# Substitutions in a minibinder against a Russula ochroleuca NADAR domain-containing protein

The target, a NADAR domain-containing protein from Russula ochroleuca: MTGGGSPTPLTGGGTISVPSSAVRRGGPTQTAPPLPSVIKVNGYGEFSGLLHNSPHSVSFEGELYPTALHLFEACKFLPHRPDLADCIRQCESVEEVISISAELADFIRRDWGKVMLSTMDEVLYLKFRQHRDLRRLLSSTYPAKLVYVESRDLFWGDGAGAGMNELGKLLMHVCERLRNERGM

The starting design, a 71-residue minibinder: MSEKLKRLLALAEYGASEFRWPDIFEGVVEEIKRKEPSFNLESLKKALLEKGFDAEEVDDVIDILRSFESQ

Predicted complex (target, then binder):
């Protein structure tokens, strides 16, 4: 199951691998921080809001989607079937979104496989633009590698070491995009 | 299995559950597993047509795989 987990994801949430000794705290903008290397993101802990299935709404074309995943899955049916996209938008859970989308496979836009990654990239970008606290959280991860820890997801997640981590790649890409827009 | 082929397999398995034409993507998964390490996209079209899939839909699936391979 993409985007979210059953069975229970890894405990402990995201971690920052940073040496913790003494410290220089907080030069305001540009200093030599401890070397972050990898942040592991799951549905628990301080980085859980970075996930596409976190409970943070995303507004798109005048409609409110309960999560980024709702919007991503609804895009499978836009613009040709806005009625089906609305059905996805109204799902009460991530599990329902995925189940309904699978049932509607015959109505998915023919070019979905070509636009899927750019669509998720844009959906995540909208999410982080619309939630200032999440944008700051994402920015705080720079330049660490982001890994979506989900053992059962070989495409979006790390698949227990065998997965593609496509979600982590997109999160890093969105992070860079937002940084460049702010002149960082 | 090469890293490129692992990526294509992951996409095909994902497409079999998440994309239009899940049965064609299942055919891609089967062909990758059958032919590895000698799998290539050029012979894939023939194999899928022999399974009876529609030529235009097979072309769409191959375009998706090719697009993903190029990143």
């Amino acid at each position: 199951m993409t985007g979210g987990g059953s069975p229970t994801p890894l405990t402990g949430g995201g971690t920052i691998s940073v040496p913790s000794s003494a410290v220089r705290r907080g030069g305001p903008t540009q200093t030599a921080p401890p070397l972050p290397s990898v942040i592991k993101v799951n549905g628990y802990g301080e980085f859980s809001g970075l996930l596409h299935n976190s409970p943070h709404s995303v507004s798109f074309e005048g409609e409110l989607y309960p999560t980024a995943l709702h919007l991503f899955e609804a895009c499978k049916f836009l613009p040709h079937r806005p009625d089906l996209a609305d059905c996805i938008r109204q799902c009460e859970s991530v599990e329902e979104v995925i189940s309904i989308s699978a049932e509607l496979a015959d109505f998915i836009r023919r070019d979905w496989g070509k636009v899927m990654l750019s669509t998720m990239d844009e959906v995540l970008y909208l999410k982080f633009r619309q939630h200032r606290d999440l944008r700051r959280l994402l920015s705080s991860t720079y330049p660490a590698k982001l890994v979506y820890v989900e053992s059962r997801d070989l495409f979006w997640g790390d698949g227990a070491g065998a997965g593609m981590n496509e979600l982590g790649k997109l999160l890093m890409h969105v992070c860079e995009r937002l940084r460049n827009e702010r002149g960082m | 299995m090469s890293e490129k082929l692992k990526r294509l397999l992951a996409l095909a398995e994902y497409g079999a559950s998440e994309f239009r034409w899940p049965d064609i993507f299942e055919g891609v998964v089967e062909e990758i597993k059958r032919k590895e390490p000698s799998f290539n996209l050029e012979s894939l079209k023939k194999a899928l047509l022999e399974k009876g899939f529609d030529a235009e839909e097979v072309d769409d699936v191959i375009d998706i795989l090719r697009s993903f391979e190029s990143q």

The site has a largely nonpolar center made of target W112, G113, M116, L117, F155 and W156, with target M164 and the basic K76, R110 and K114 around it. The binder meets it with helix 1 (R7, A10, L11, Y14, E18), the following loop (F19, R20, W21) and helix 4 (D60, D63, I64, F68). All structures here are computed, so every effect on binding is a prediction, not a measurement. Each mutant is made from the running best and compared with it.

1. E18N/R20D is expected to reduce affinity sharply. In the starting design, binder E18 forms a salt bridge with target K76, while binder R20 hydrogen-bonds to the backbone of target D106 and I108. The mutant cannot be placed reliably on the target. A short, acidic aspartate is a poor stand-in for a long hydrogen-bond donor, but this pair does not separate the two effects. The starting design remains the running best.

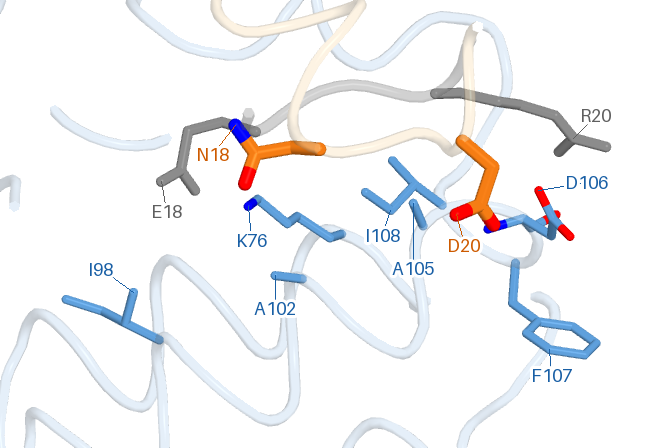
E18N/R20D overlaid on the earlier pose, with old side chains in gray, new ones in orange and target residues, including K76, D106 and I108, in blue. Dashes in these pictures mark polar contacts in a single prediction; some don't hold up in repeat predictions, and the text doesn't count them.

2. E18N/W21Y is expected to enhance affinity, and both substitutions are carried forward. Binder N18 keeps its backbone hydrogen bond to target K76, giving up the salt bridge but also removing a negative charge near target E73. In the loop, Y21 only grazes target R110, against which W21 rested, and binder R20 no longer holds its charge close to that arginine. Less repulsion may explain the gain, although neither substitution can be credited alone.

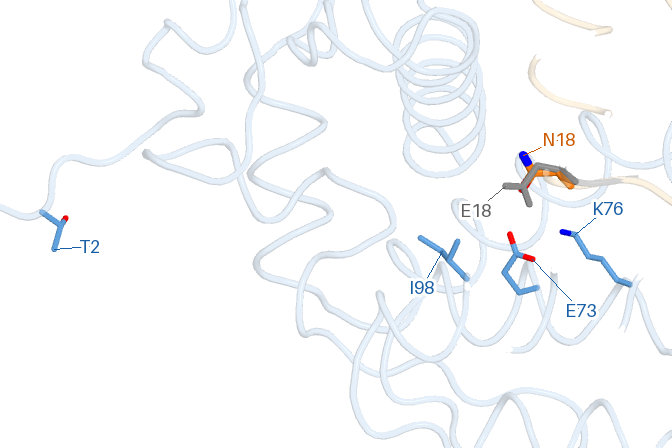
E18N beside target E73, K76 and I98.

3. With R20Q, affinity is expected to fall steeply, so the arginine stays. Glutamine still lies against target R110, but loses the contact with target I108 and the hydrogen bonds to the target backbone at D106 and I108. Polarity alone seems insufficient in this loop position, where reaching the backbone carbonyls probably takes arginine's length and guanidinium group.

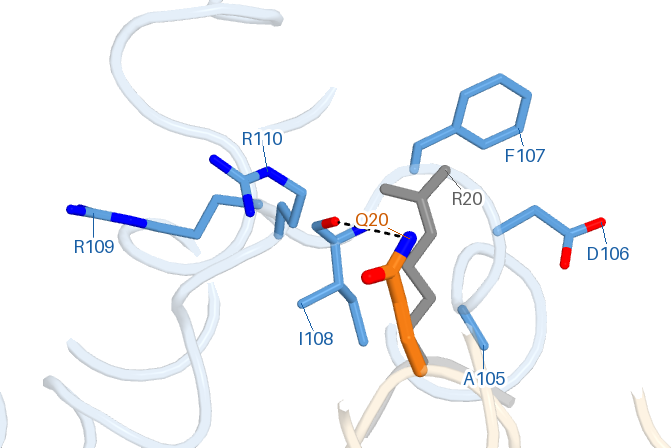
R20Q with target D106, I108 and R110.

4. N18I is expected to reduce affinity greatly and is dropped. Binder N18 bonds to target K76 through its backbone, which isoleucine could in principle also do, yet the mutant has no dependable binding pose. The contacts do not explain this. Possibly a nonpolar, β-branched side chain fits badly at the end of helix 1, beside the charged target E73 and K76.

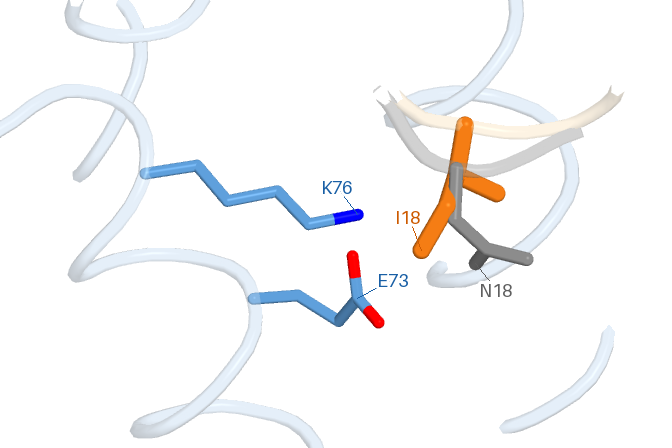
N18I near target E73 and K76.

5. For Y14R, a large reduction in affinity is expected, and the tyrosine is retained. Binder Y14 reaches from helix 1 to target M116, F155 and W156, and also hydrogen-bonds to W156. With arginine, no convincing complex emerges. The likely reason is that this patch suits an aromatic ring with a polar tip and offers little compensation for burying a charge.

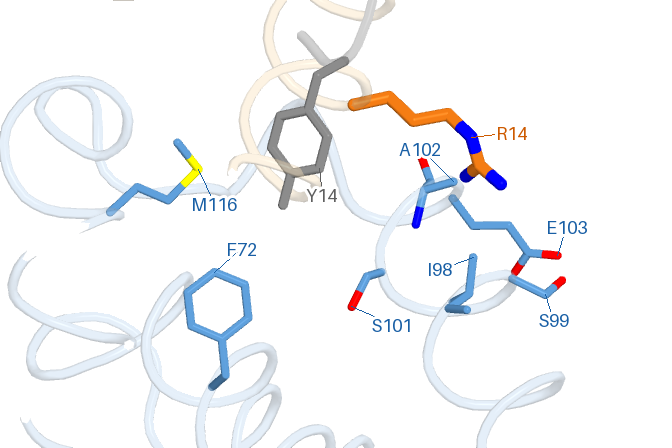
Y14R overlaid on the earlier pose, among target F72, A102 and M116.

6. R7E is expected to reduce affinity, leaving the running best unchanged. Binder R7, on helix 1, lies against target M164 and forms a salt bridge with target E166, though it is also near the positive target K169. Glutamate keeps the M164 contact, but loses the bridge and forms none with K169. Attraction to E166 appears to be worth more than relief from repulsion by the lysine.

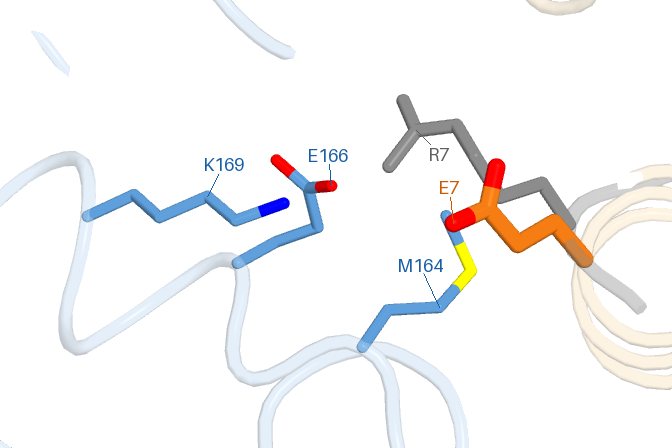
R7E with target M164, E166 and K169.

7. Lower affinity is expected from R20L, which is not kept. Leucine makes contact with target D106 and R110, but its side chain cannot hydrogen-bond to the target backbone. The bond between binder N18 and target K76 also disappears. The penalty is smaller than with glutamine, perhaps because nonpolar packing recovers part of what arginine provides.

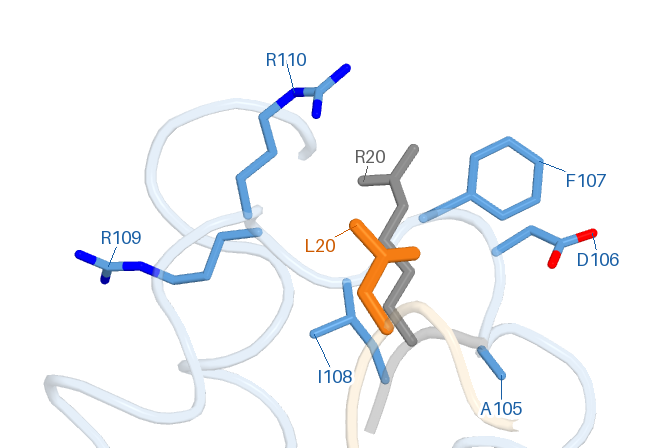
R20L alongside target D106, I108 and R110.

8. F19M is expected to enhance affinity and joins the running best. In the binder loop, phenylalanine touches target W112, G113 and M116, whereas methionine keeps only G113 and M116. No added contact accounts for the gain. A flexible, unbranched side chain may simply settle against this target helix more easily than a rigid phenyl ring.

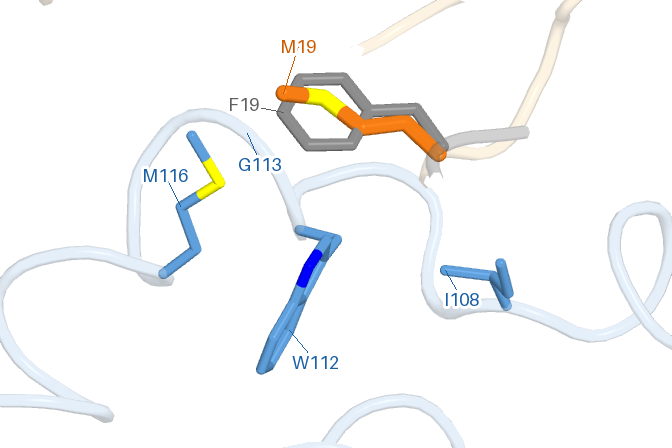
F19M facing target W112, G113 and M116.

9. I64R is expected to reduce affinity severely, so the isoleucine remains. Binder I64, on helix 4, sits against target G113 and K114, while the arginine mutant has no trustworthy placement. Glycine leaves the target backbone open to close nonpolar packing. Arginine probably crowds this spot and brings positive charge toward target R110 and K114.

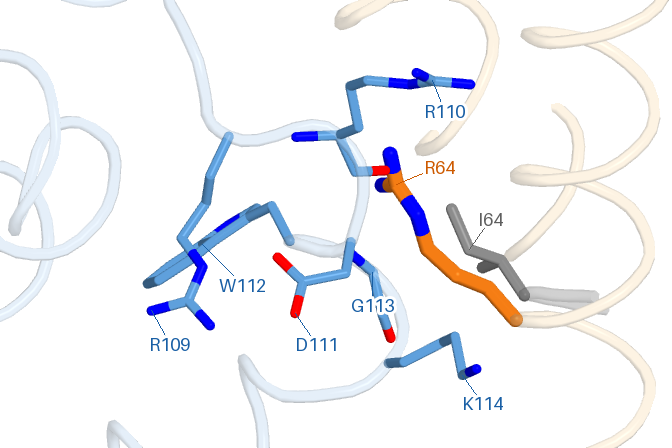
I64R overlaid on the earlier pose, near target R110, G113 and K114.

10. With L11F, enhanced affinity is expected, and the mutant becomes the running best. Leucine at this helix 1 position reaches only target F155. Phenylalanine keeps that contact and extends to target G113 and M116, while binder S67 comes to rest against target K114. The larger ring appears to fill space over the nonpolar center that leucine leaves empty.

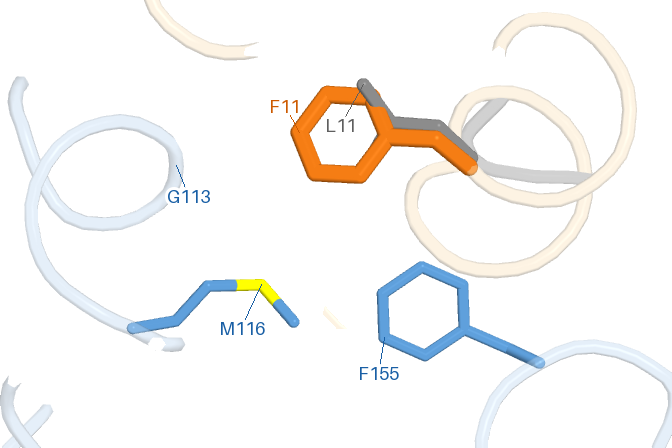
L11F with target G113, M116 and F155.

11. N18S is expected to leave affinity about unchanged, and the running best keeps asparagine. Serine makes the same backbone hydrogen bond to target K76. Taken with the isoleucine result, this suggests that the end of helix 1 accepts small polar residues without needing the asparagine amide in particular.

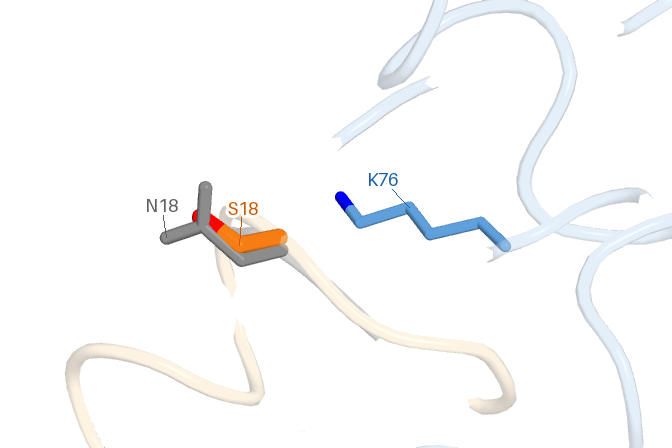
N18S next to target K76.

12. F11Y is expected to reduce affinity and is set aside. Tyrosine still touches target M116 and F155, but a hydrogen bond to the backbone of target G113 replaces the packing there. Binder P22 also gains a contact with target A105. These additions apparently fail to repay the cost of taking a hydroxyl out of water and fitting it into a snug, nonpolar space.

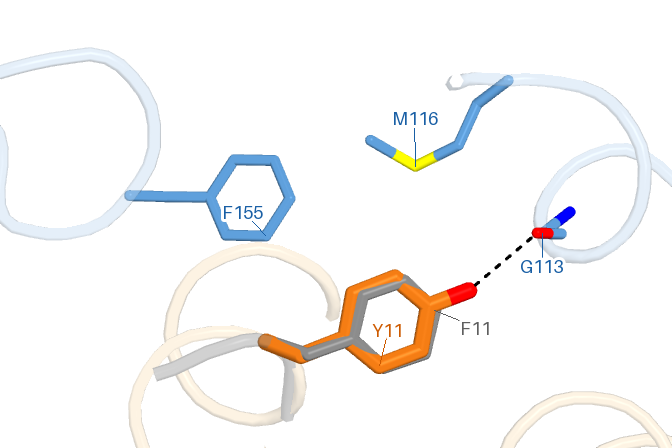
F11Y among target G113, M116 and F155.

13. Little change in affinity is expected from F68L, so phenylalanine stays. On helix 4, binder F68 covers target L117 and F155, whereas leucine only brushes L117. Meanwhile binder A10 picks up contacts with target L154 and F155. That gain may offset the loss, or the ring at position 68 may contribute less than its contacts suggest.

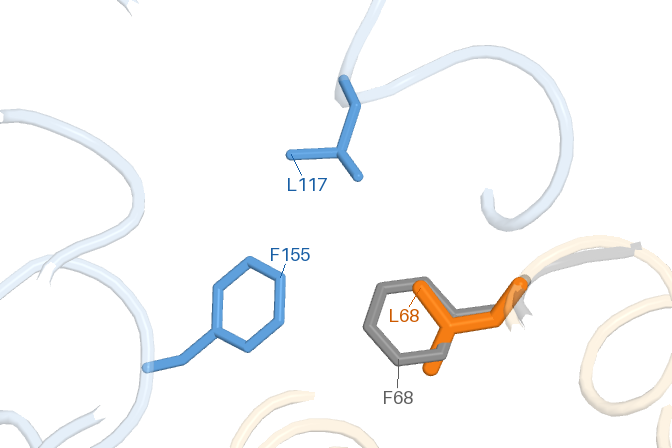
F68L beside target L117 and F155.

14. F11N is expected to reduce affinity drastically and is not adopted. It removes the ring that spans target G113, M116 and F155, and the mutant's position on the target becomes uncertain. Asparagine is probably both too short and too polar for this surface. The leucine, tyrosine and asparagine comparisons together point to a large, wholly nonpolar side chain at binder position 11.

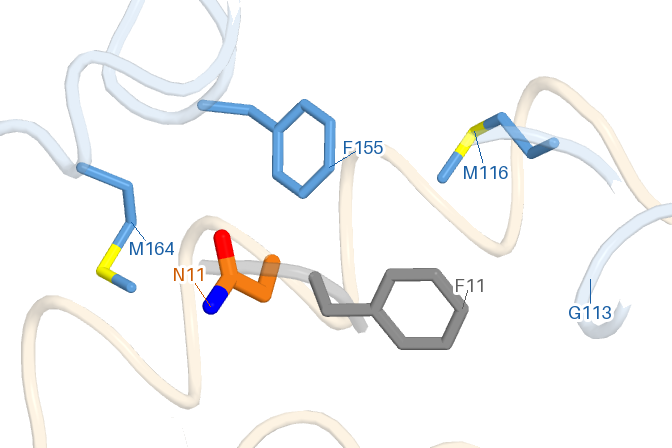
F11N with target G113, M116, F155 and M164.

15. With D60L, expected affinity holds roughly level, and the aspartate is retained. The salt bridge from binder helix 4 to target R110 gives way to leucine packing against the same residue. Arginine offers a hydrocarbon stem as well as a charged tip, which may be why either kind of partner serves.

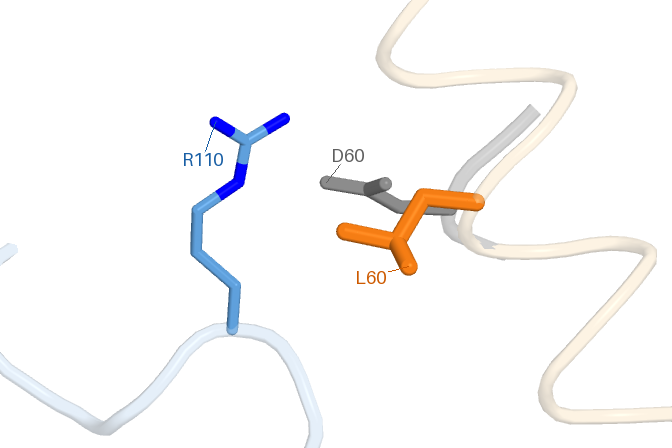
D60L opposite target R110.

16. M19H is expected to make no clear difference to affinity, so methionine remains. Where methionine rests on target G113 and M116, histidine leans on target W112 and hydrogen-bonds to the G113 backbone. The exchange seems about even, suggesting that this binder loop position can take a polar group when it finds a partner.

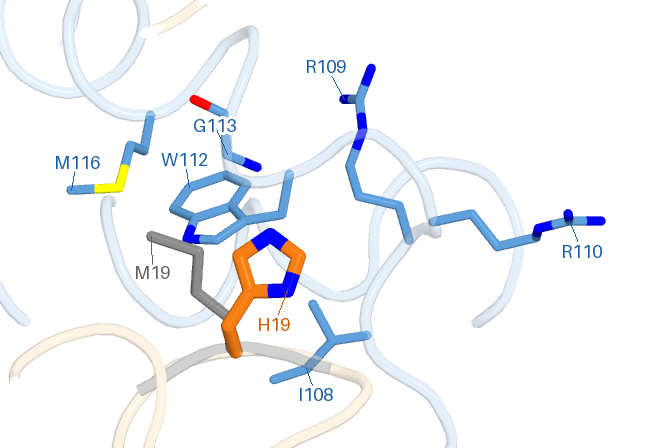
M19H near target W112, G113 and M116.

17. Y21I/D60L is expected to reduce affinity, and neither substitution is kept. Binder L60 again trades the salt bridge with target R110 for packing. Binder I21 has no lasting contact with the target, where Y21 lightly touched R110, and binder M19 loses target M116. Since D60L alone is about neutral, the loss points to Y21I, by itself or in combination. The tyrosine may help shape the loop that presents M19.

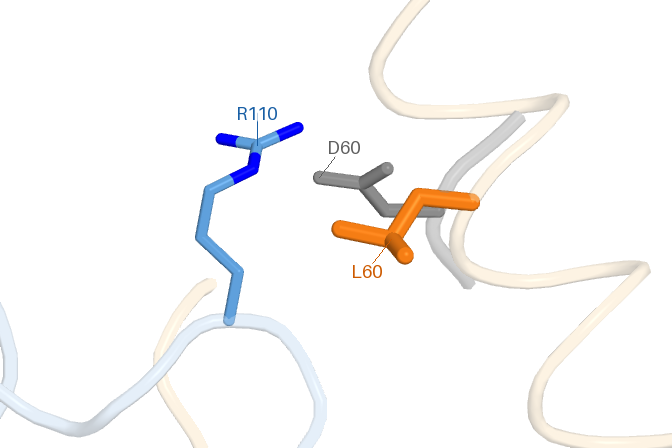
D60L in the Y21I/D60L mutant, with target R110.

18. For K6L/Q71Y, reduced affinity is expected, and the running best stands. Binder position 6, on helix 1, only skims target M164 as either lysine or leucine. At the binder's C terminus, tyrosine lies against target L117, replacing glutamine's hydrogen bond to the backbone of target K114. Losing that bond could matter, as could placing leucine on the helix surface, but neither substitution is tested alone.

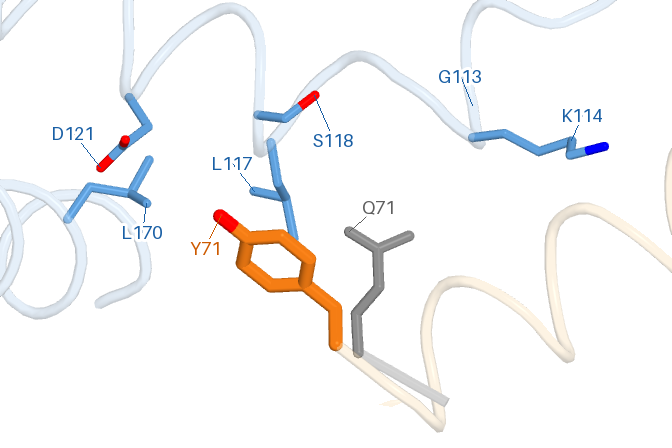
Q71Y in the K6L/Q71Y mutant, with target K114, L117 and S118.

The best design overall carries L11F/E18N/F19M/W21Y and is expected to have much higher affinity than the starting design.

Its sequence: MSEKLKRLLAFAEYGASNMRYPDIFEGVVEEIKRKEPSFNLESLKKALLEKGFDAEEVDDVIDILRSFESQ

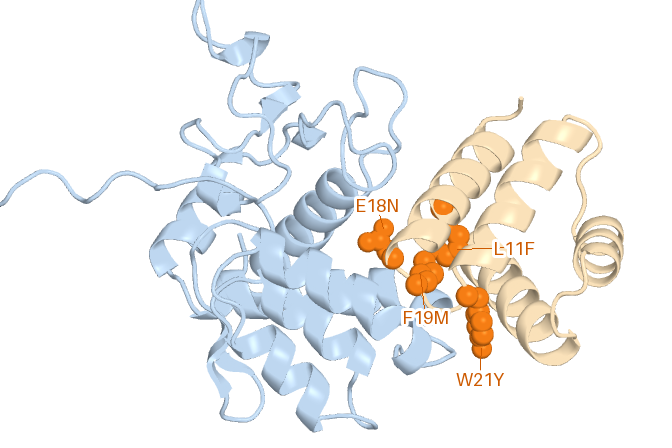
The whole final complex, with the target in pale blue, the binder in pale orange and the side chains of L11F/E18N/F19M/W21Y as orange spheres.

The predictions favor a binder that covers target G113, M116, F155 and W156 with closely fitting, uncharged side chains. Binder position 11 does best with phenylalanine, ahead of leucine and tyrosine and far ahead of asparagine. Binder Y14 supplies a ring and a hydrogen bond, and binder I64 a compact nonpolar contact. Arginine at either position carries a heavy predicted penalty. At binder position 19, methionine is favored over phenylalanine, and histidine does about as well as methionine.

Around that center, the predictions favor arginine at binder position 20, bonded to the backbone of target D106 and I108, and at binder position 7, paired with target E166. They argue against glutamine or leucine at the former and charge reversal at the latter. Binder position 18 suits a small, neutral polar residue, and position 21 probably an aromatic one, with isoleucine best avoided at both. Binder positions 60 and 68 allow more freedom, each accepting leucine as a single substitution with little change in expected affinity.